Biochemist: The target is a GAF domain-containing protein: MAGEKGKVSYDDVMARLGKIIRSGSARKAITDFVCRELRKIPHYAWVGIYDVQGGELVLASWSGPSATQHTRIPLGQGICGAAVTERATVVVPDVAKDPRYLQCFLNTRSEIVVPIFRDGQPIAEIDIDAETEGAFGPTDQRFLESVAEELGVIL

The starting design is a 63-residue minibinder: NEDEEEEEVEEEMKELIIELIEEAEDYWELSDSLFELLEEIFPDDEDDVYYLDVAYEIWEELQ

In silico complex, binder last:
């Protein structure tokens, strides 16, 4: 059986996302769709995609219960900045214990940020907040890195 | 015929999108309301993404 989180199959979500990512549709519509679909996965409470533009991360799309005030984040700040600097996924099991965390939402307890690479350069990232500690495990990381790989082809 | 039916559906969707735009305070409310509607109407994700793009274009023009 394919990997699952609650009643959600990662393989099924990946297949649906992959089809739309490769569809030739408008970039904004694709990133909106991706955020919305990822948000359906248990504990993915807020999902955003940031573009790397100059010295900033600029929010391109999101799905969640409310907007973030961090629509532009200087590189080198927050968990999002750390993922770009480290050029790797950053998993924060408890945001209260991580001094890099920029508070977006009062209810956030854990976070994962997955960089999107094109030609070896981080050009965007997926940012997901959860309302429980330790919400993101190795399966989530591998799944989200696969999504990021697909997005990197078309962004 | 099939071409006329598709044209009628698209025009109905545009009318619904405009109504959602009039009620929404920002793009997020529009997008959220539209996603809920599209998931009920269309089984195919490509239709959802098509109408999301249509909605974004109309939203941008009316701002």
């Amino acid at each position: 059986m394919a990997g699952e989180k609650g009643k959600v199959s990662y393989d099924d979500v990946m297949a649906r996302l992959g089809k739309i990512i490769r569809s030739g549709s408008a970039r904004k519509a694709i990133t909106d769709f991706v955020c919305r679909e990822l948000r359906k996965i248990p504990h993915y409470a807020w999902v955003g995609i940031y573009d790397v533009q100059g010295g900033e991360l600029v929010l391109a799309s999101w799905s969640g219960p409310s907007a973030t005030q961090h629509t532009r984040i200087p590189l080198g700040q927050g968990i999002c900045g750390a993922a770009v600097t480290e050029r790797a996924t950053v998993v924060v099991p408890d945001v209260a214990k991580d001094p890099r965390y920029l508070q977006c939402f009062l209810n956030t307890r854990s976070e994962i940020v997955v960089p999107i690479f094109r030609d070896g350069q981080p050009i965007a990232e997926i940012d997901i907040d959860a309302e429980t500690e330790g919400a993101f495990g190795p399966t989530d990381q591998r799944f989200l890195e696969s999504v990021a790989e697909e997005l990197g082809v078309i962004l | 015929n099939e071409d006329e039916e598709e044209e009628e559906v698209e025009e109905e969707m545009k009318e619904l999108i405009i109504e959602l735009i009039e009620e929404a305070e920002d793009y997020w409310e529009l997008s959220d309301s539209l996603f809920e509607l599209l998931e009920e109407i269309f089984p195919d994700d490509e239709d959802d993404v098509y109408y999301l793009d249509v909605a974004y274009e109309i939203w941008e023009e009316l701002q």

How does it sit?

Structural biologist: All structures and binding effects here are computed, not measured. Binder helix 2 lies against target K28, D32, F33, R36, K40 and the strand residue W62. Helix 3 meets target R16, K19, I20, K28, A29 and F33. An acidic binder thus faces a mostly helical site that mixes hydrophobic and basic side chains. This design is our first reference.

Biochemist: Take F35D, E39Q and L52A. In helix 2, F35 rests against target D32, F33 and R36, and E39 pairs with target K40 near the like-charged E37. In helix 3, L52 grazes target A29. Do these substitutions favour binding or disfavour it?

Structural biologist: They are predicted to disfavour it strongly, with no reliable binding pose. Lost hydrophobic contact may contribute, but the three effects cannot be separated.

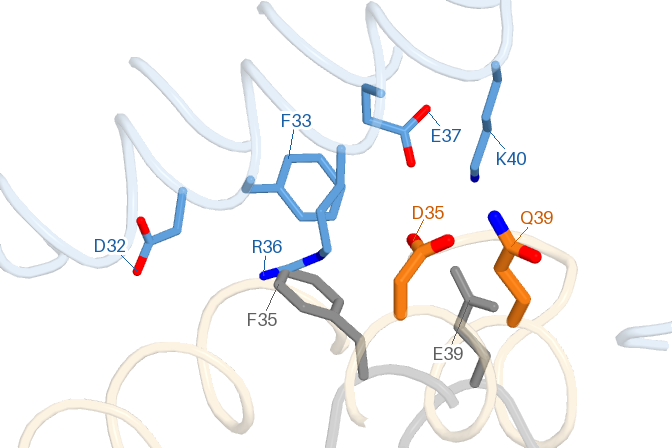
F35D and E39Q beside target D32, F33, R36 and K40, with old side chains gray, new ones orange and target residues blue. Dashes in these pictures mark polar contacts in a single prediction; the discussion ignores those that don't recur across predictions.

Biochemist: W28, in helix 2, leans on target W62. Is W28D likely to harm binding?

Structural biologist: Yes, it is predicted to be very harmful here. The binder no longer docks convincingly, suggesting that this design depends on that aromatic contact.

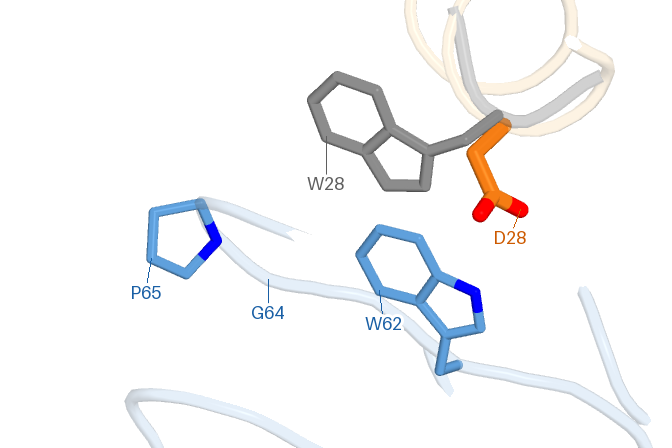
W28D, overlaid on the earlier pose, near target W62, G64 and P65.

Biochemist: S31, in helix 2, has no consistent target contact. Would S31R be a step backward?

Structural biologist: No, a large predicted step forward, and it becomes the reference. R31 lies against target D32, forms a salt bridge with it and hydrogen-bonds to the backbone of target W62. Arginine probably spans a gap that serine cannot. Target R36 also switches its salt bridge from binder D32 to binder E39.

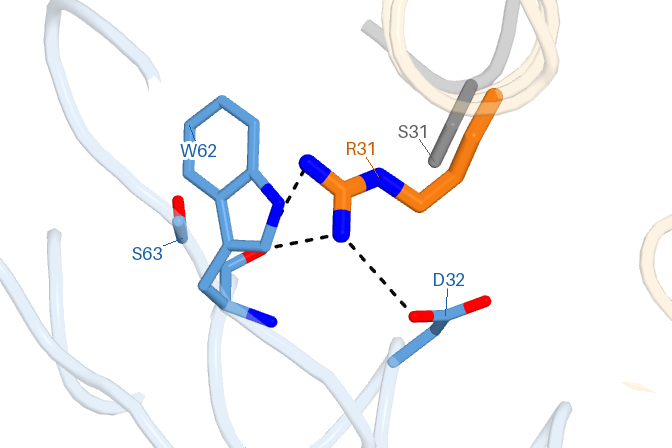
S31R with target D32, W62 and S63.

Biochemist: Y27, in helix 2, contacts target K28 and hydrogen-bonds to target D32. Is the Y27Q variant better, worse or a tie?

Structural biologist: A predicted tie, so Y27 stays. Q27 only brushes target K28, and R31 loses its salt bridge. Other contacts may compensate, including a new hydrogen bond from binder Y56 to target D32.

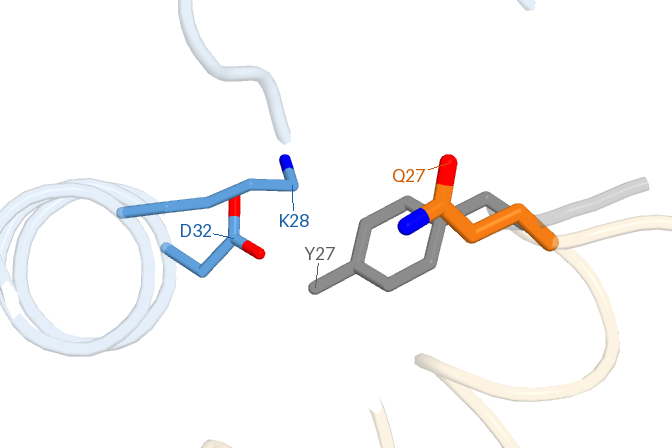
Y27Q with target K28 and D32.

Biochemist: W28 now touches target K28, S61 and W62, F35 covers target D32, F33 and R36, and E39 pairs with target R36 and K40. Is combining W28K, F35Q and E39D bad news for binding?

Structural biologist: Yes, very bad news in the prediction, which finds no dependable pose. Removing two aromatic contacts is a plausible cause, though no substitution is isolated.

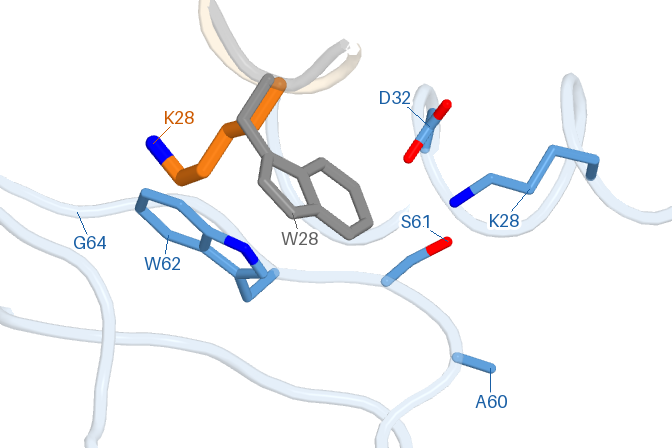
W28K, overlaid on the earlier pose, near target K28, S61 and W62.

Biochemist: If a variant were built with only F35Q, replacing that ring against target D32, F33 and R36, would it beat the reference?

Structural biologist: Probably not; it is expected to fall far short, with no settled pose. Polar glutamine presumably cannot replace the broad, flat surface that phenylalanine offers target F33 and its neighbours.

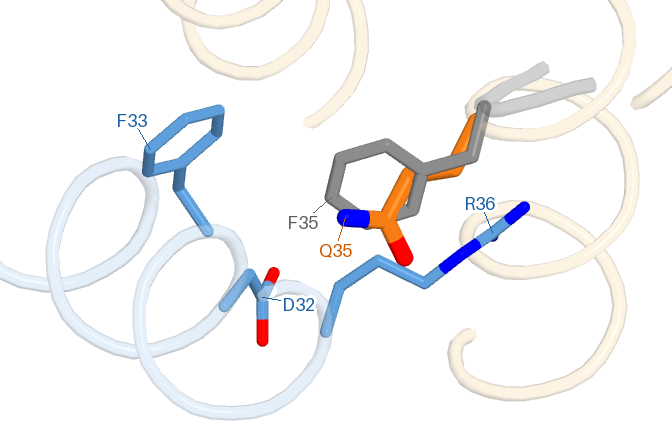
F35Q with target D32, F33 and R36.

Biochemist: D53, in helix 3, sits against target loop residue A26. Does D53A favour binding or disfavour it?

Structural biologist: It heavily disfavours modelled binding. A53 scarcely reaches target A26 and A29. Binder D48 and L52 gain contact with target F33, but the salt bridges from R31 to target D32 and from D45 to target R16 disappear. The aspartate may help seat the whole interface.

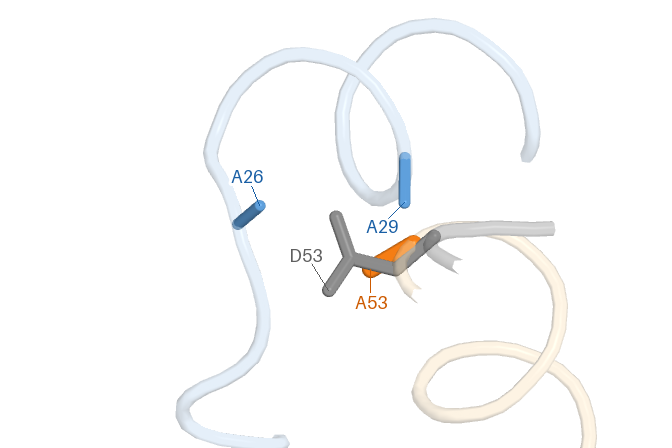
D53A with target A26 and A29.

Biochemist: Consider E39Q, V49A and L52F. E39 pairs with target R36 and K40, V49 in helix 3 nestles among target I20, A29 and F33, and L52 grazes target A29. Is this likely to be harmful?

Structural biologist: Yes, severely, by prediction, and no clear pose emerges. Shrinking V49 could leave a hydrophobic gap, but the lost charge or added bulk could also be responsible.

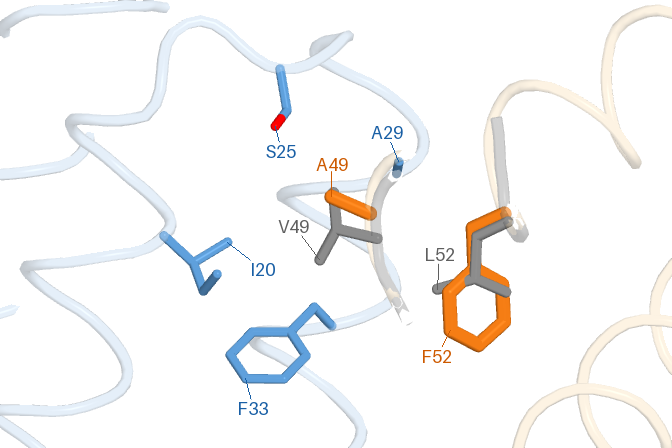
V49A and L52F, overlaid on the earlier pose, near target I20, A29 and F33.

Biochemist: Would W28D, E36D and D53A be a step backward? W28 meets target K28, S61 and W62, E36 in helix 2 skims target R36, and D53 touches target A26.

Structural biologist: Yes, predicted binding worsens greatly. D28 still touches target W62, D36 has no lasting partner, and A53 makes only glancing contacts. R31 loses both its salt bridge and its backbone hydrogen bond. D53A is a likely contributor, given its effect alone.

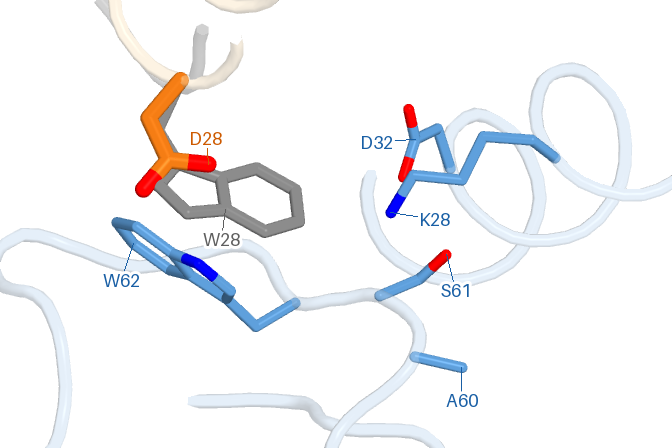
W28D with target K28, S61 and W62.

Biochemist: R31 links target D32 and W62, F35 covers target D32, F33 and R36, and E39 pairs with target R36 and K40. How would you tag R31Y with F35E and E39Q: better, worse or tie?

Structural biologist: Worse, by a wide computed margin, and without a trustworthy pose. That fits the earlier losses of F35, although all three substitutions alter contacting residues.

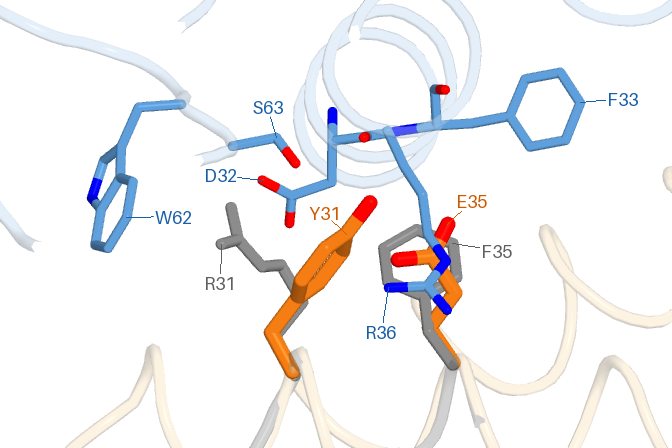
R31Y and F35E, overlaid on the earlier pose, near target D32, F33, R36 and W62.

Biochemist: In helix 3, D45 pairs with target R16 and touches target I20 and F33, L52 grazes target A29, and Y56 rests on target K28. Are D45A, L52A and Y56D together bad news?

Structural biologist: Yes, very bad news for predicted binding. The binder's placement becomes uncertain, perhaps because the helix gives up contacts at both ends of its binding face.

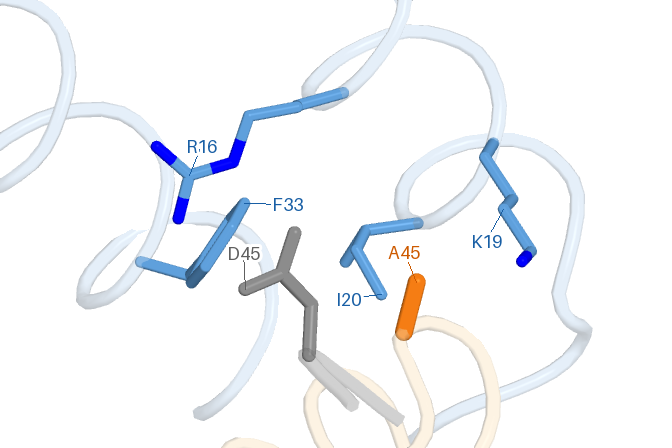
D45A, overlaid on the earlier pose, near target R16, K19, I20 and F33.

Biochemist: L52 hardly reaches target A29. Assuming the L52I variant were built, would it outdo the reference?

Structural biologist: Probably not; it falls far short in the prediction and has no reliable pose. So light a contact does not explain this, though isoleucine's branching near the backbone might suit the helix poorly.

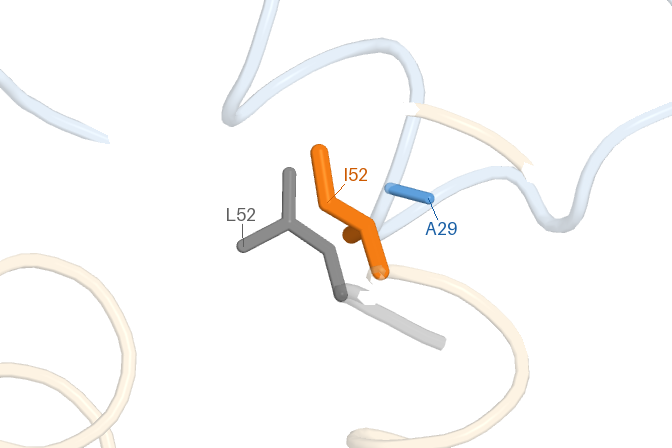
L52I with target A29.

Biochemist: Now take E4Y, W28D and E36D. E4, in helix 1, has no regular target contact, W28 meets target K28, S61 and W62, and E36 skims target R36. Does this set favour binding or disfavour it?

Structural biologist: It favours predicted binding, and all three substitutions join S31R in the reference. D28 touches and hydrogen-bonds to target W62, D36 forms a salt bridge with target R36, and Y4 has no steady partner. R31 loses its salt bridge but still holds the backbone of target W62. That support may make D28 tolerable here: the earlier W28D variants lacked either R31 or D53. No single substitution can take the credit.

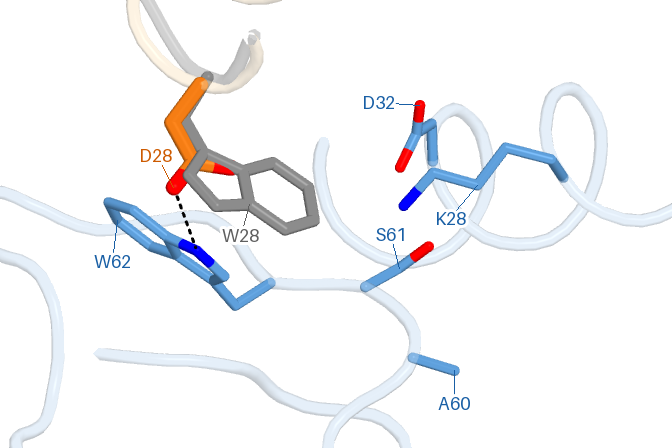
W28D among target K28, D32, S61 and W62.

Biochemist: In helix 3, D47 has no stable target contact, L52 now rests on target A29, and D53 on target A26. Are D47A, L52F and D53A likely to do harm?

Structural biologist: Yes, a great deal is predicted. F52 reaches target A29, D32 and F33, D47A adds no contact, and A53 just brushes target S25 and A29. The pose shifts, and D28 and R31 lose their hydrogen bonds to target W62. The added packing apparently cannot make up for that.

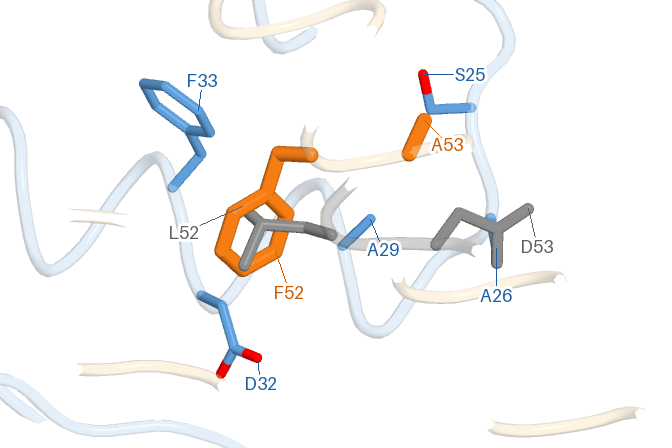
L52F and D53A with target A26, A29, D32 and F33.

Biochemist: Binder loop residue E25 has no steady target partner, D53 touches target A26, and Y56 target K28. Would E25K, D53A and Y56I be a step backward?

Structural biologist: Yes, modelled binding worsens. K25 gains no contact, A53 touches only lightly, and I56 meets target K28 and A29. R31 loses its backbone hydrogen bond, and D45 leaves target I20 and F33. D53A is again a suspect.

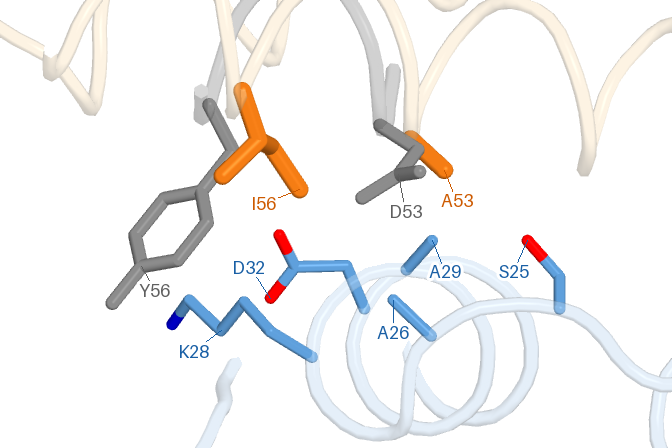
Y56I and D53A with target A26, K28 and A29.

Biochemist: And D53A alone on this reference, changing the residue against target A26: better, worse or tie?

Structural biologist: Much worse, as computed. A53 skims target A26 and A29, both hydrogen bonds to target W62 vanish, and E39 loses its salt bridge to target K40. As before, D53 seems to support contacts well beyond its own.

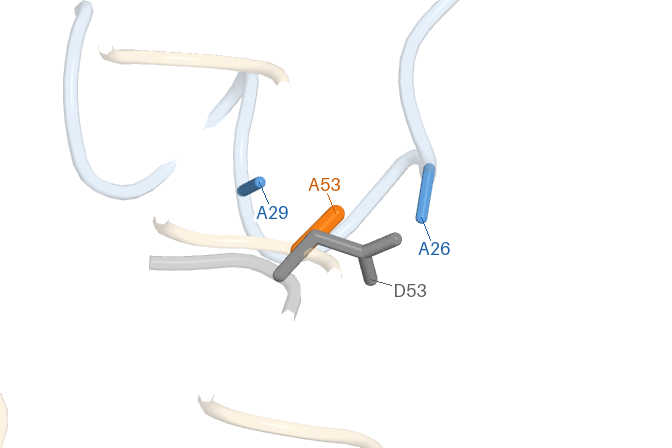
D53A beside target A26 and A29.

Biochemist: Which design is best overall?

Structural biologist: The one carrying E4Y, W28D, S31R and E36D, which has a confidently modelled interface and is predicted to bind far better than the start: NEDYEEEEVEEEMKELIIELIEEAEDYDELRDSLFDLLEEIFPDDEDDVYYLDVAYEIWEELQ

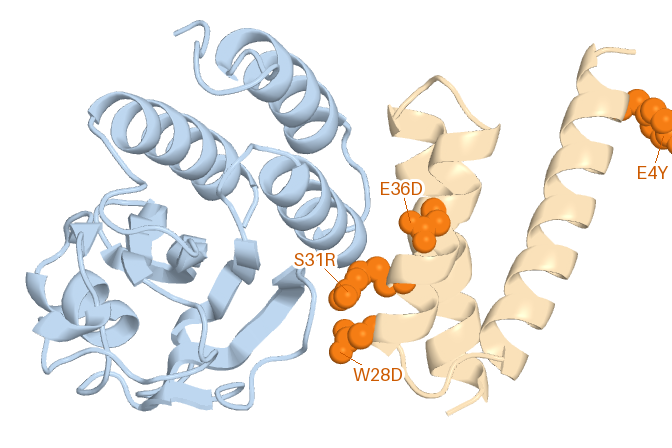
The final complex, with the target pale blue, the binder pale orange and side chains that differ from the start as orange spheres.

Biochemist: What does this target want from a binder?

Structural biologist: The predictions favour arginine at binder position 31, reaching target D32 and the W62 backbone, phenylalanine at 35 against target F33, leucine at 52 by target A29, and aspartate at 53 by target A26. Single substitutions support each choice.

With less direct evidence, they favour keeping hydrophobic V49 among target I20, A29 and F33, and acids at 36, 39 and 45 facing target R36, K40 and R16. Position 27 accepts tyrosine or glutamine. Aspartate at 28 fares well only in the variant that also has Y4, R31, D36 and D53.

They argue against polar or acidic replacements for F35, alanine at 53, and assuming that a lightly touching residue such as L52 is safe to change.